# Varying a minibinder against a Castellaniella DUF3293 protein

The target is a DUF3293 domain-containing protein from Castellaniella.

Target sequence: MMPGGHPLDAAYRAAHYRIETAPPLILRIGQTHPALAARFPHGGVFLTACNPRSRRLRPAANARRMRALCRAVERAGHAWLPGRGLDPHGSWPDEPSLWVPGLPLESGLRLARRFDQNALVWCGPDTVARLVWTGPSPTAQARHIC

Starting binder: MYAEAIFHYDQALPGMSFEYAYRVSKGLADRAKKENASQHIREDVLFFLRWVYQFEKHQGNKEGARRMAELIAEFLK

Predicted starting complex, target first:
Amino acid sequence: MMPGGHPLDAAYRAAHYRIETAPPLILRIGQTHPALAARFPHGGVFLTACNPRSRRLRPAANARRMRALCRAVERAGHAWLPGRGLDPHGSWPDEPSLWVPGLPLESGLRLARRFDQNALVWCGPDTVARLVWTGPSPTAQARHIC
Amino acid sequence: MYAEAIFHYDQALPGMSFEYAYRVSKGLADRAKKENASQHIREDVLFFLRWVYQFEKHQGNKEGARRMAELIAEFLK
Repeated sequence: MMPGGHPLDAAYRAAHYRIETAPPLILRIGQTHPALAARFPHGGVFLTACNPRSRRLRPAANARRMRALCRAVERAGHAWLPGRGLDPHGSWPDEPSLWVPGLPLESGLRLARRFDQNALVWCGPDTVARLVWTGPSPTAQARHIC
Repeated sequence: MYAEAIFHYDQALPGMSFEYAYRVSKGLADRAKKENASQHIREDVLFFLRWVYQFEKHQGNKEGARRMAELIAEFLK
């Protein structure tokens, strides 16, 4: 459970995590998604390799990072679907992402850490979309200032 | 050029008709082959083609996905 006070928590929770199916499946943190369970009964992980640690990279760098993420997911034996992180307030550009059906949470966290991501979205059997931070909470990390 | 164009088209892809997306895909693929583009550029183009393929497949556009699969196969020759 993410403690309160993370400076990006509100933005991550407000975002729409769109899986590019027909119709699209829009994941919202803290909500249940019955349509997701119908199509993906083992849940999955929504994650990106773009913009590590929320720093905007050039499109070429993000494309290569996403290519590397797709290859890593495939080497782990999982299919993936295109996804997109959306800022409903328009403060951030749309962010290419993956929906990875059936990817275990711990595998998703290892990938997200490998690609220097702050968080991922996980849906378990209860269909609730959960924001999961990849490392110590930002508040705890601030207290470990070297 | 290619990576910036690809990123721009990817951002527009949800609102783009398949015929337009196909035209963009084929144009990038044909240009990369004609120009003997570097391996990194060809890999970026291939990734975009695979992304469009997956997008159309999961939109339920079976014919679009088939046409993308053919384009990918041709690009890899």

Nothing here is measured in a lab: the structures and the effect of each mutation are computer predictions.

## Helix 1 and the near end of helix 3

In the starting binder, our first reference, Q11 on helix 1 hydrogen bonds to the backbone of target D94. What does the nonpolar swap Q11I do?

Result: The predicted effect is positive, and this variant becomes the reference. I11 has no consistent partner at this stage, while binder D10 now rests against target P96 and binder E43 stops packing against target R67. Helix 1 may settle differently, but the contacts give no clear explanation.

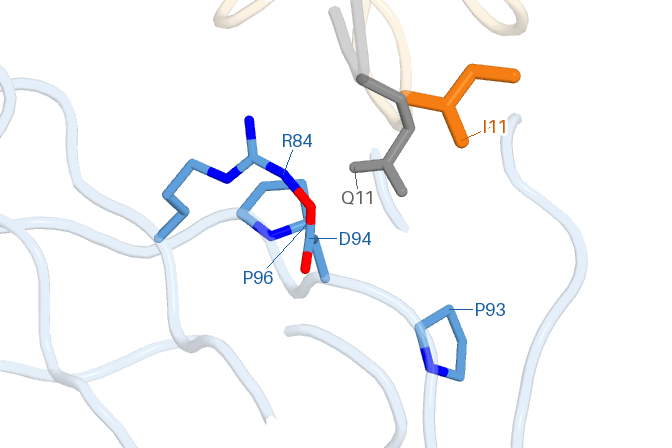
Q11I, with the old side chain in gray, the new one in orange, and target R84, P93, D94 and P96 in blue. These views use one predicted model apiece and draw its polar contacts as dashes; some don't hold up in repeat predictions, and the text doesn't count them.

Binder H40, on helix 3, only grazes target R67. How does H40E fare?

Result: It is more likely to bind, by the model, and joins Q11I in the reference. E40 lies against target R64 and forms a salt bridge with it. An acid probably suits this patch because R64 and R67 both carry positive charge.

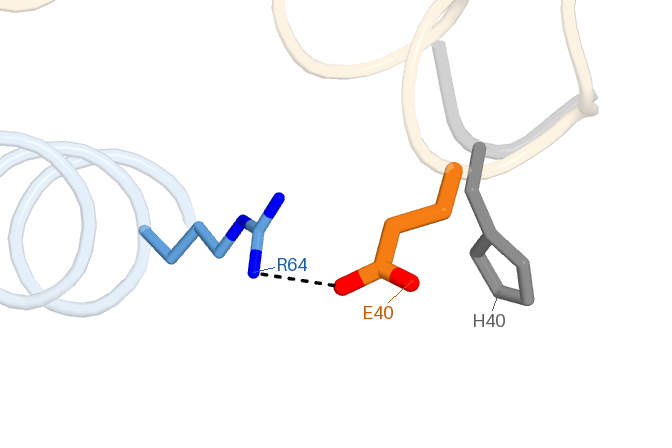
H40E beside target R64.

## The middle and far end of helix 3

Binder F47 sits against M66, R67 and C70 on a target helix. What happens when F47W enlarges the ring?

Result: The calculation strongly disfavors it. W47 touches the same three residues, while several helix 1 contacts rearrange. The larger ring may shift how the whole binder sits.

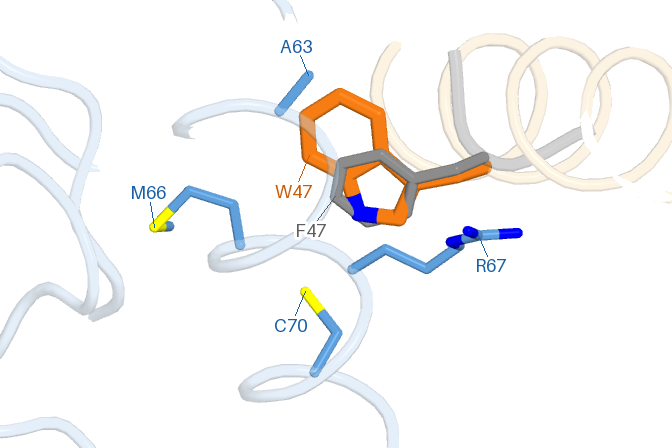
F47W with target A63, M66, R67 and C70.

How does F47Q, a polar amide in place of the ring, fare against target M66, R67 and C70?

Result: It is far less likely to bind, by the model, which cannot place the binder reliably. Glutamine presumably offers too little nonpolar surface for the methionine and cysteine.

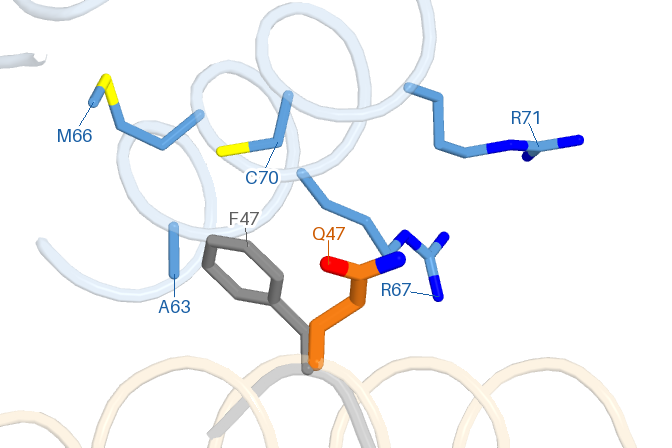
F47Q, overlaid on the reference pose, near target M66, R67 and C70.

Farther along helix 3, binder F55 leans on target E20, and binder Q59 hydrogen bonds to the backbone of target E20 and T21. What does F55Q/Q59R do?

Result: The predicted effect is strongly negative. Both new side chains only skim the target, so the lost packing and hydrogen bonds are the likely cost. Neither mutation can be singled out.

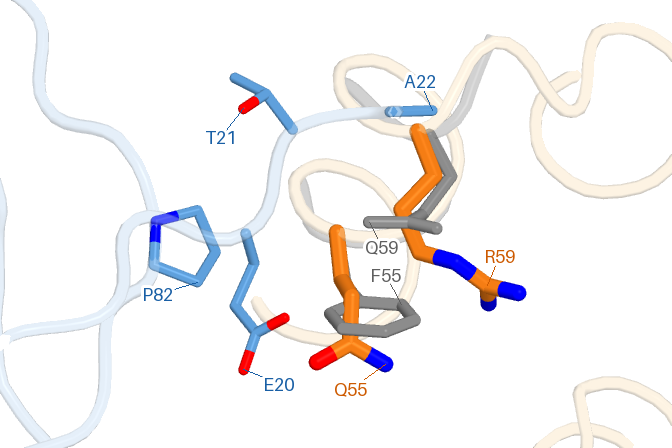
F55Q/Q59R with target E20, T21, A22 and P82.

Binder R50 forms a salt bridge with target E74. What follows from R50K?

Result: It is predicted to be tolerated, with no clear gain, so the reference keeps R50. Lysine makes the same bridge, suggesting that either positive side chain can serve here.

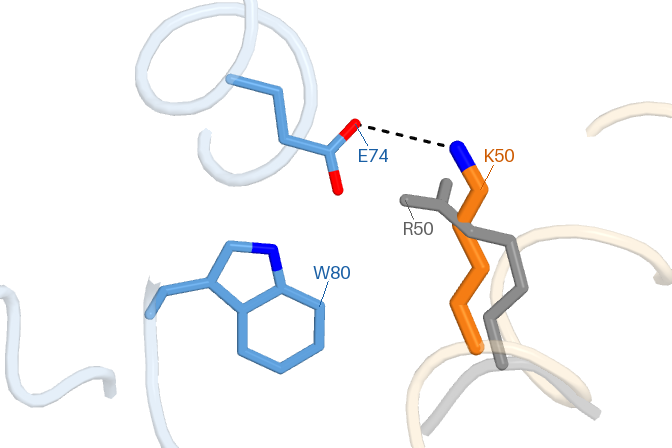
R50K near target E74 and W80.

Back at the ring that meets target M66, R67 and C70, how does the branched, hydrophobic F47I compare?

Result: The mutation is predicted to be very damaging, and no dependable bound arrangement emerges. Isoleucine branches close to the backbone and probably cannot reproduce the ring's reach and flat face.

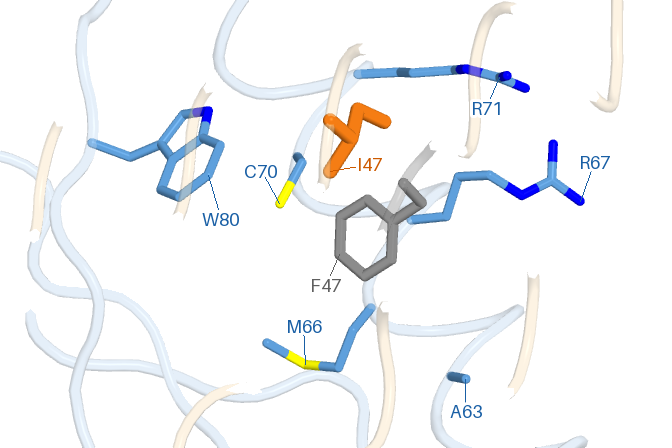
F47I with target M66, R67, C70 and W80.

Methionine is longer and more flexible than isoleucine. What does F47M do at the same patch?

Result: This variant is heavily disfavored by the calculation. M47 touches target R67, C70 and R71 but leaves M66, and binder E40 loses its salt bridge to target R64. The flexible chain appears to slip away from the spot the ring fills.

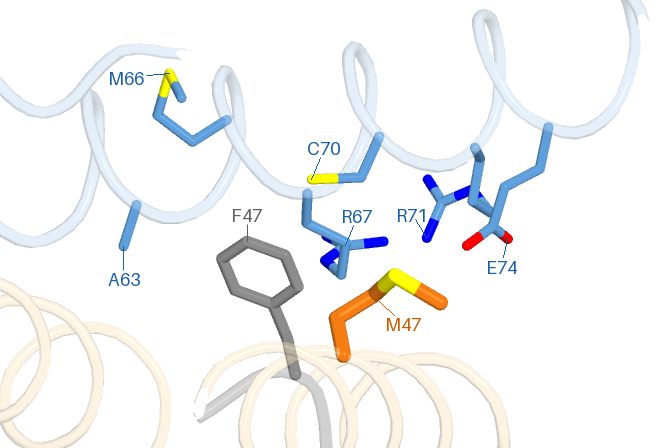
F47M with target M66, R67, C70 and R71.

Binder Q54 lies against target W80 and P82. What if Q54Y puts an aromatic ring there?

Result: Binding becomes much less likely, by the model. The binder's placement is too uncertain to read contacts from, though tyrosine may simply be too bulky for this space.

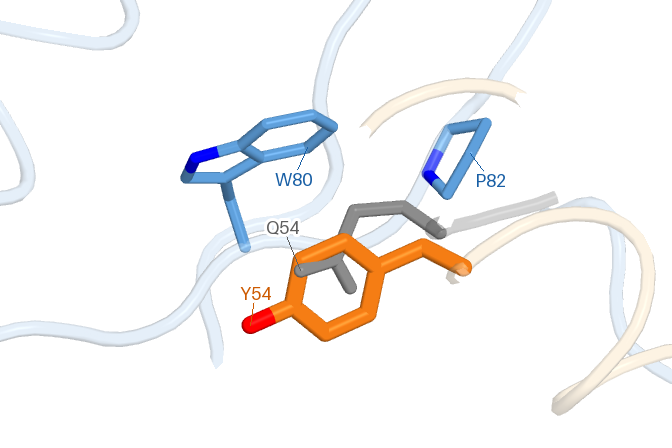
Q54Y beside target W80 and P82.

What does F47V do, presenting a small hydrophobic group where the ring meets target M66, R67 and C70?

Result: The predicted effect is large and negative, with no trustworthy model of the complex. Valine is probably too short to span those residues.

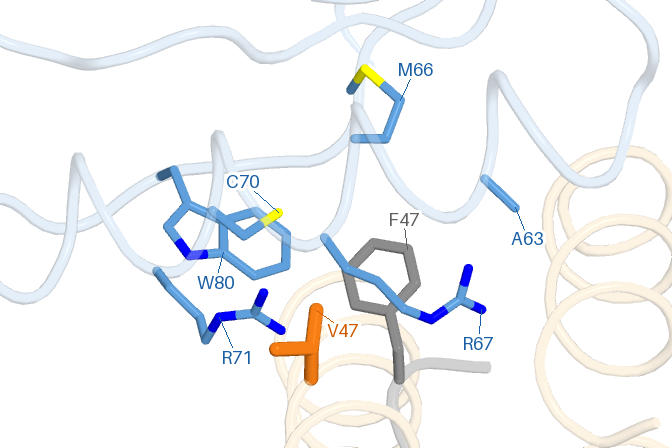
F47V with target A63, M66, R67 and C70.

One of binder F47's partners, target R67, is positively charged. How does the acidic F47E fare?

Result: It is predicted to be severely damaging, and the binder finds no convincing position. Any attraction to R67 is likely outweighed by losing the ring and putting a charge beside M66 and C70.

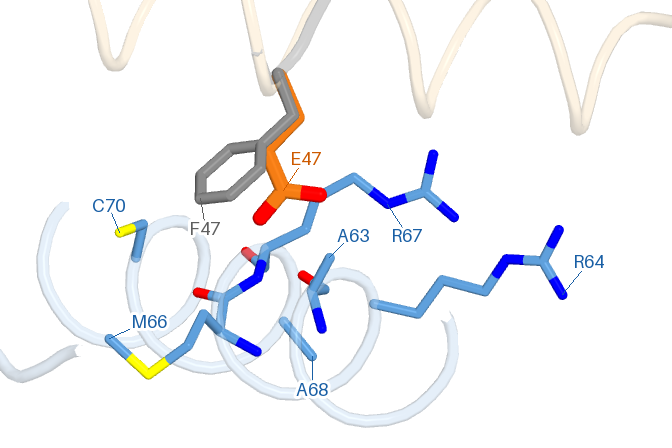
F47E, overlaid on the reference pose, near target R64, M66, R67 and C70.

And F47D, which brings a shorter acid to the same target residues?

Result: The calculation strongly disfavors it too, again leaving the bound geometry unresolved. Aspartate has little nonpolar surface and is costly to remove from water, which plausibly explains the drop.

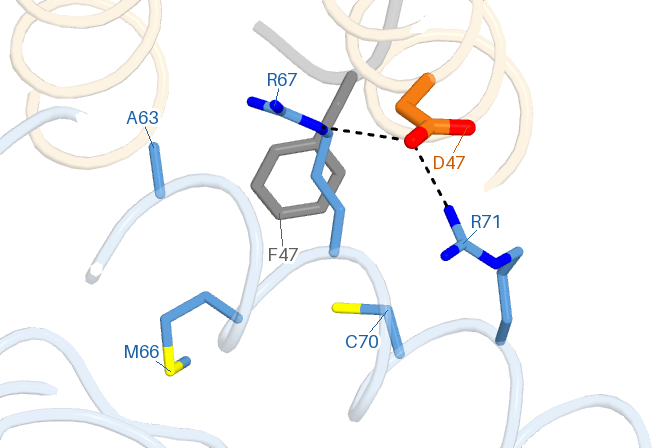
F47D with target M66, R67, C70 and R71.

## Helices 1 and 2, and the contacts along helix 3

In the reference, still Q11I/H40E, binder D10 on helix 1 touches target P59, while binder Y20 on helix 2 has no lasting target contact. What does D10M/Y20E do?

Result: The pair is predicted to be highly advantageous, and both mutations enter the reference. M10 nestles against target M66 and P96 and makes a backbone hydrogen bond with target R84. Binder A3 gains contact with target A60 and R64, and binder E4 with target P59, although binder H58 loses its backbone hydrogen bond to target A22.

Binder E20 remains without a partner. Replacing a charge with a hydrophobic chain near M66 and P96 is a plausible reason for the gain, but neither mutation is tested alone.

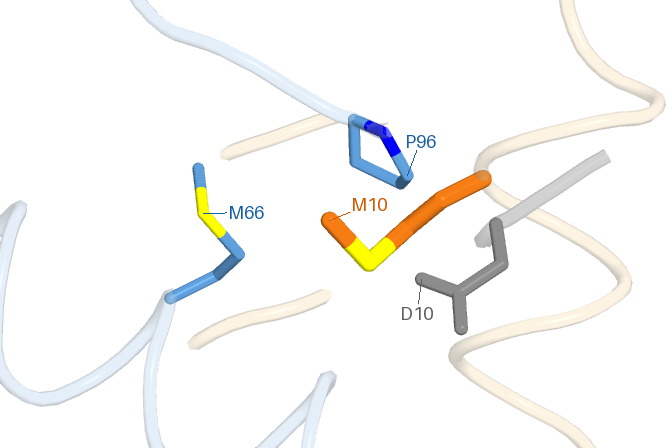
D10M near target M66 and P96, with the previous binder overlaid on the new pose.

On helix 3, binder F47 still meets target M66, R67 and C70, and binder Q59 bonds to the backbone of target E20 and T21. How does F47L/Q59F compare?

Result: This variant is much less likely to bind, by the model. L47 keeps only R67, and F59 rests on target T21 and A22 without the hydrogen bonds. Either loss, or both, could be responsible.

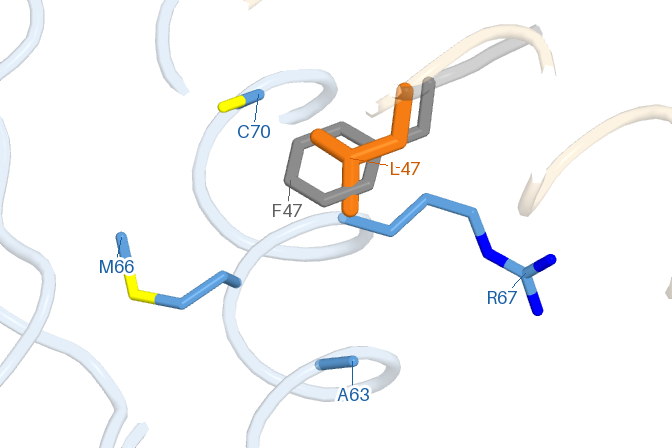
F47L with target A63, M66, R67 and C70.

Binder F7, on helix 1, sits among target P59, N62, A63 and P96. What does adding a hydroxyl through F7Y do?

Result: The predicted effect is neutral, and F7 stays. Y7 keeps the same partners, although binder I11 loses a contact it has by now formed with target D94. The site seems to have room for either ring.

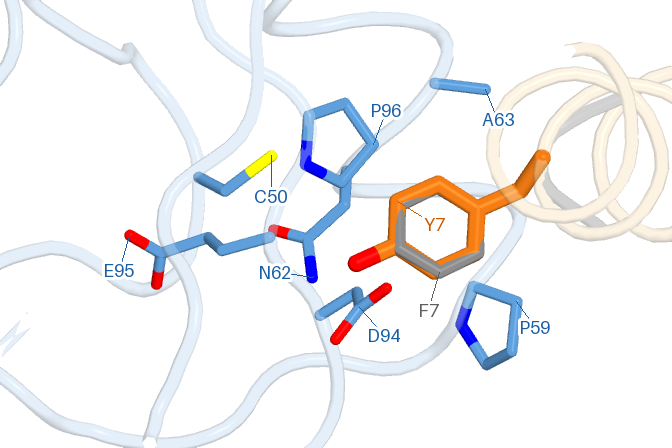
F7Y among target P59, N62, A63 and P96.

Binder M10 touches target M66 and P96 and has a backbone hydrogen bond with target R84. What about M10I?

Result: It is about as likely to bind, by the model, and M10 is retained. I10 keeps the hydrogen bond and the P96 contact but not M66, so reaching M66 from this position appears optional.

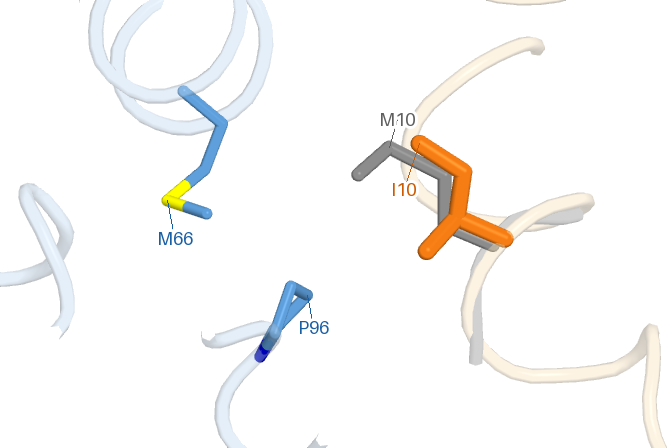
M10I beside target M66 and P96.

## Helix 4 and the charged patch on helix 3

Binder A73, on helix 4, makes no regular contact with the target. What does A73E do?

Result: The calculation neither favors nor disfavors it, and it is not carried forward. E73 also stays clear of the target, which probably explains the indifference.

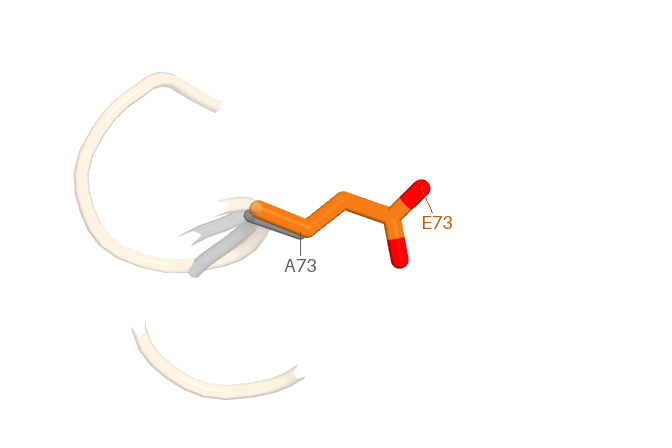
A73E, with no target residue close enough to draw.

Binder E43 packs and forms a salt bridge with target R67, while binder D44 lies on target R64 and bridges to both arginines. How does the hydrophobic pair E43F/D44L fare?

Result: It is predicted to be tolerated, leaving the reference unchanged. F43 lies along R67, and L44 along R64 and R67, while binder A3 and E40 lose some contacts. Arginine has a long nonpolar stem and a flat head, so packing against it may make up for the missing salt bridges.

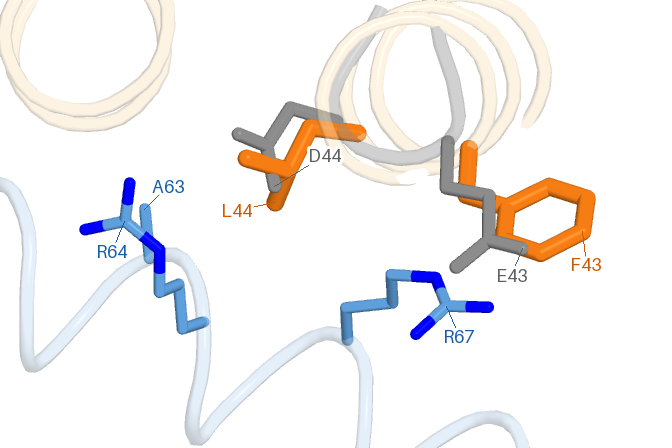
E43F/D44L with target A63, R64 and R67.

## The whole interface

The best design of the series carries D10M/Q11I/Y20E/H40E. By the model, it is far more likely to bind than the starting binder, and its interface is predicted with confidence.

Final sequence: MYAEAIFHYMIALPGMSFEEAYRVSKGLADRAKKENASQEIREDVLFFLRWVYQFEKHQGNKEGARRMAELIAEFLK

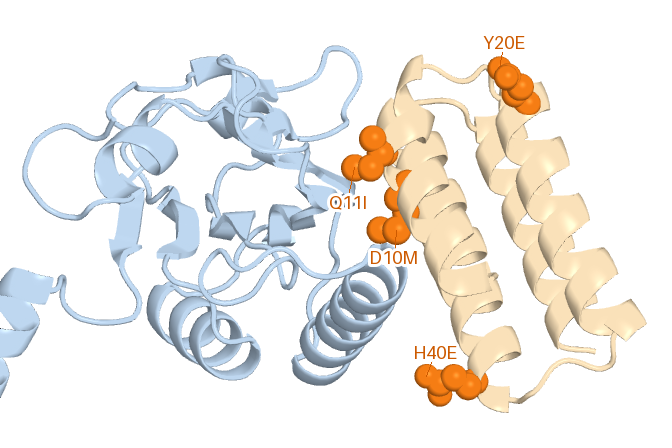
The final complex, with the target in pale blue, the binder in pale orange, and the side chains that differ from the start as orange spheres.

Against this target, the predictions favor a hydrophobic center built on binder F47 and W51. Position 47 calls for phenylalanine against target M66, R67 and C70: every replacement tried, whether larger, aliphatic, polar or acidic, fares far worse. W51, never varied, reaches from target M66 and C70 across to W80, P82, P96 and L98.

On helix 1, the favored pattern is phenylalanine or tyrosine at 7, methionine or isoleucine at 10, and isoleucine over glutamine at 11, all gathered around target P96. On helix 3, glutamate at 40 suits target R64, and either arginine or lysine at 50 pairs with target E74. Binder positions 43 and 44 accept the acidic pair or the hydrophobic one.

At the far end of helix 3, the predictions favor keeping binder Q54, F55 and Q59, with Q59 hydrogen bonding to the target's loop backbone. They advise against tyrosine at 54, against the combined F55Q/Q59R, and above all against giving up the phenylalanine at 47.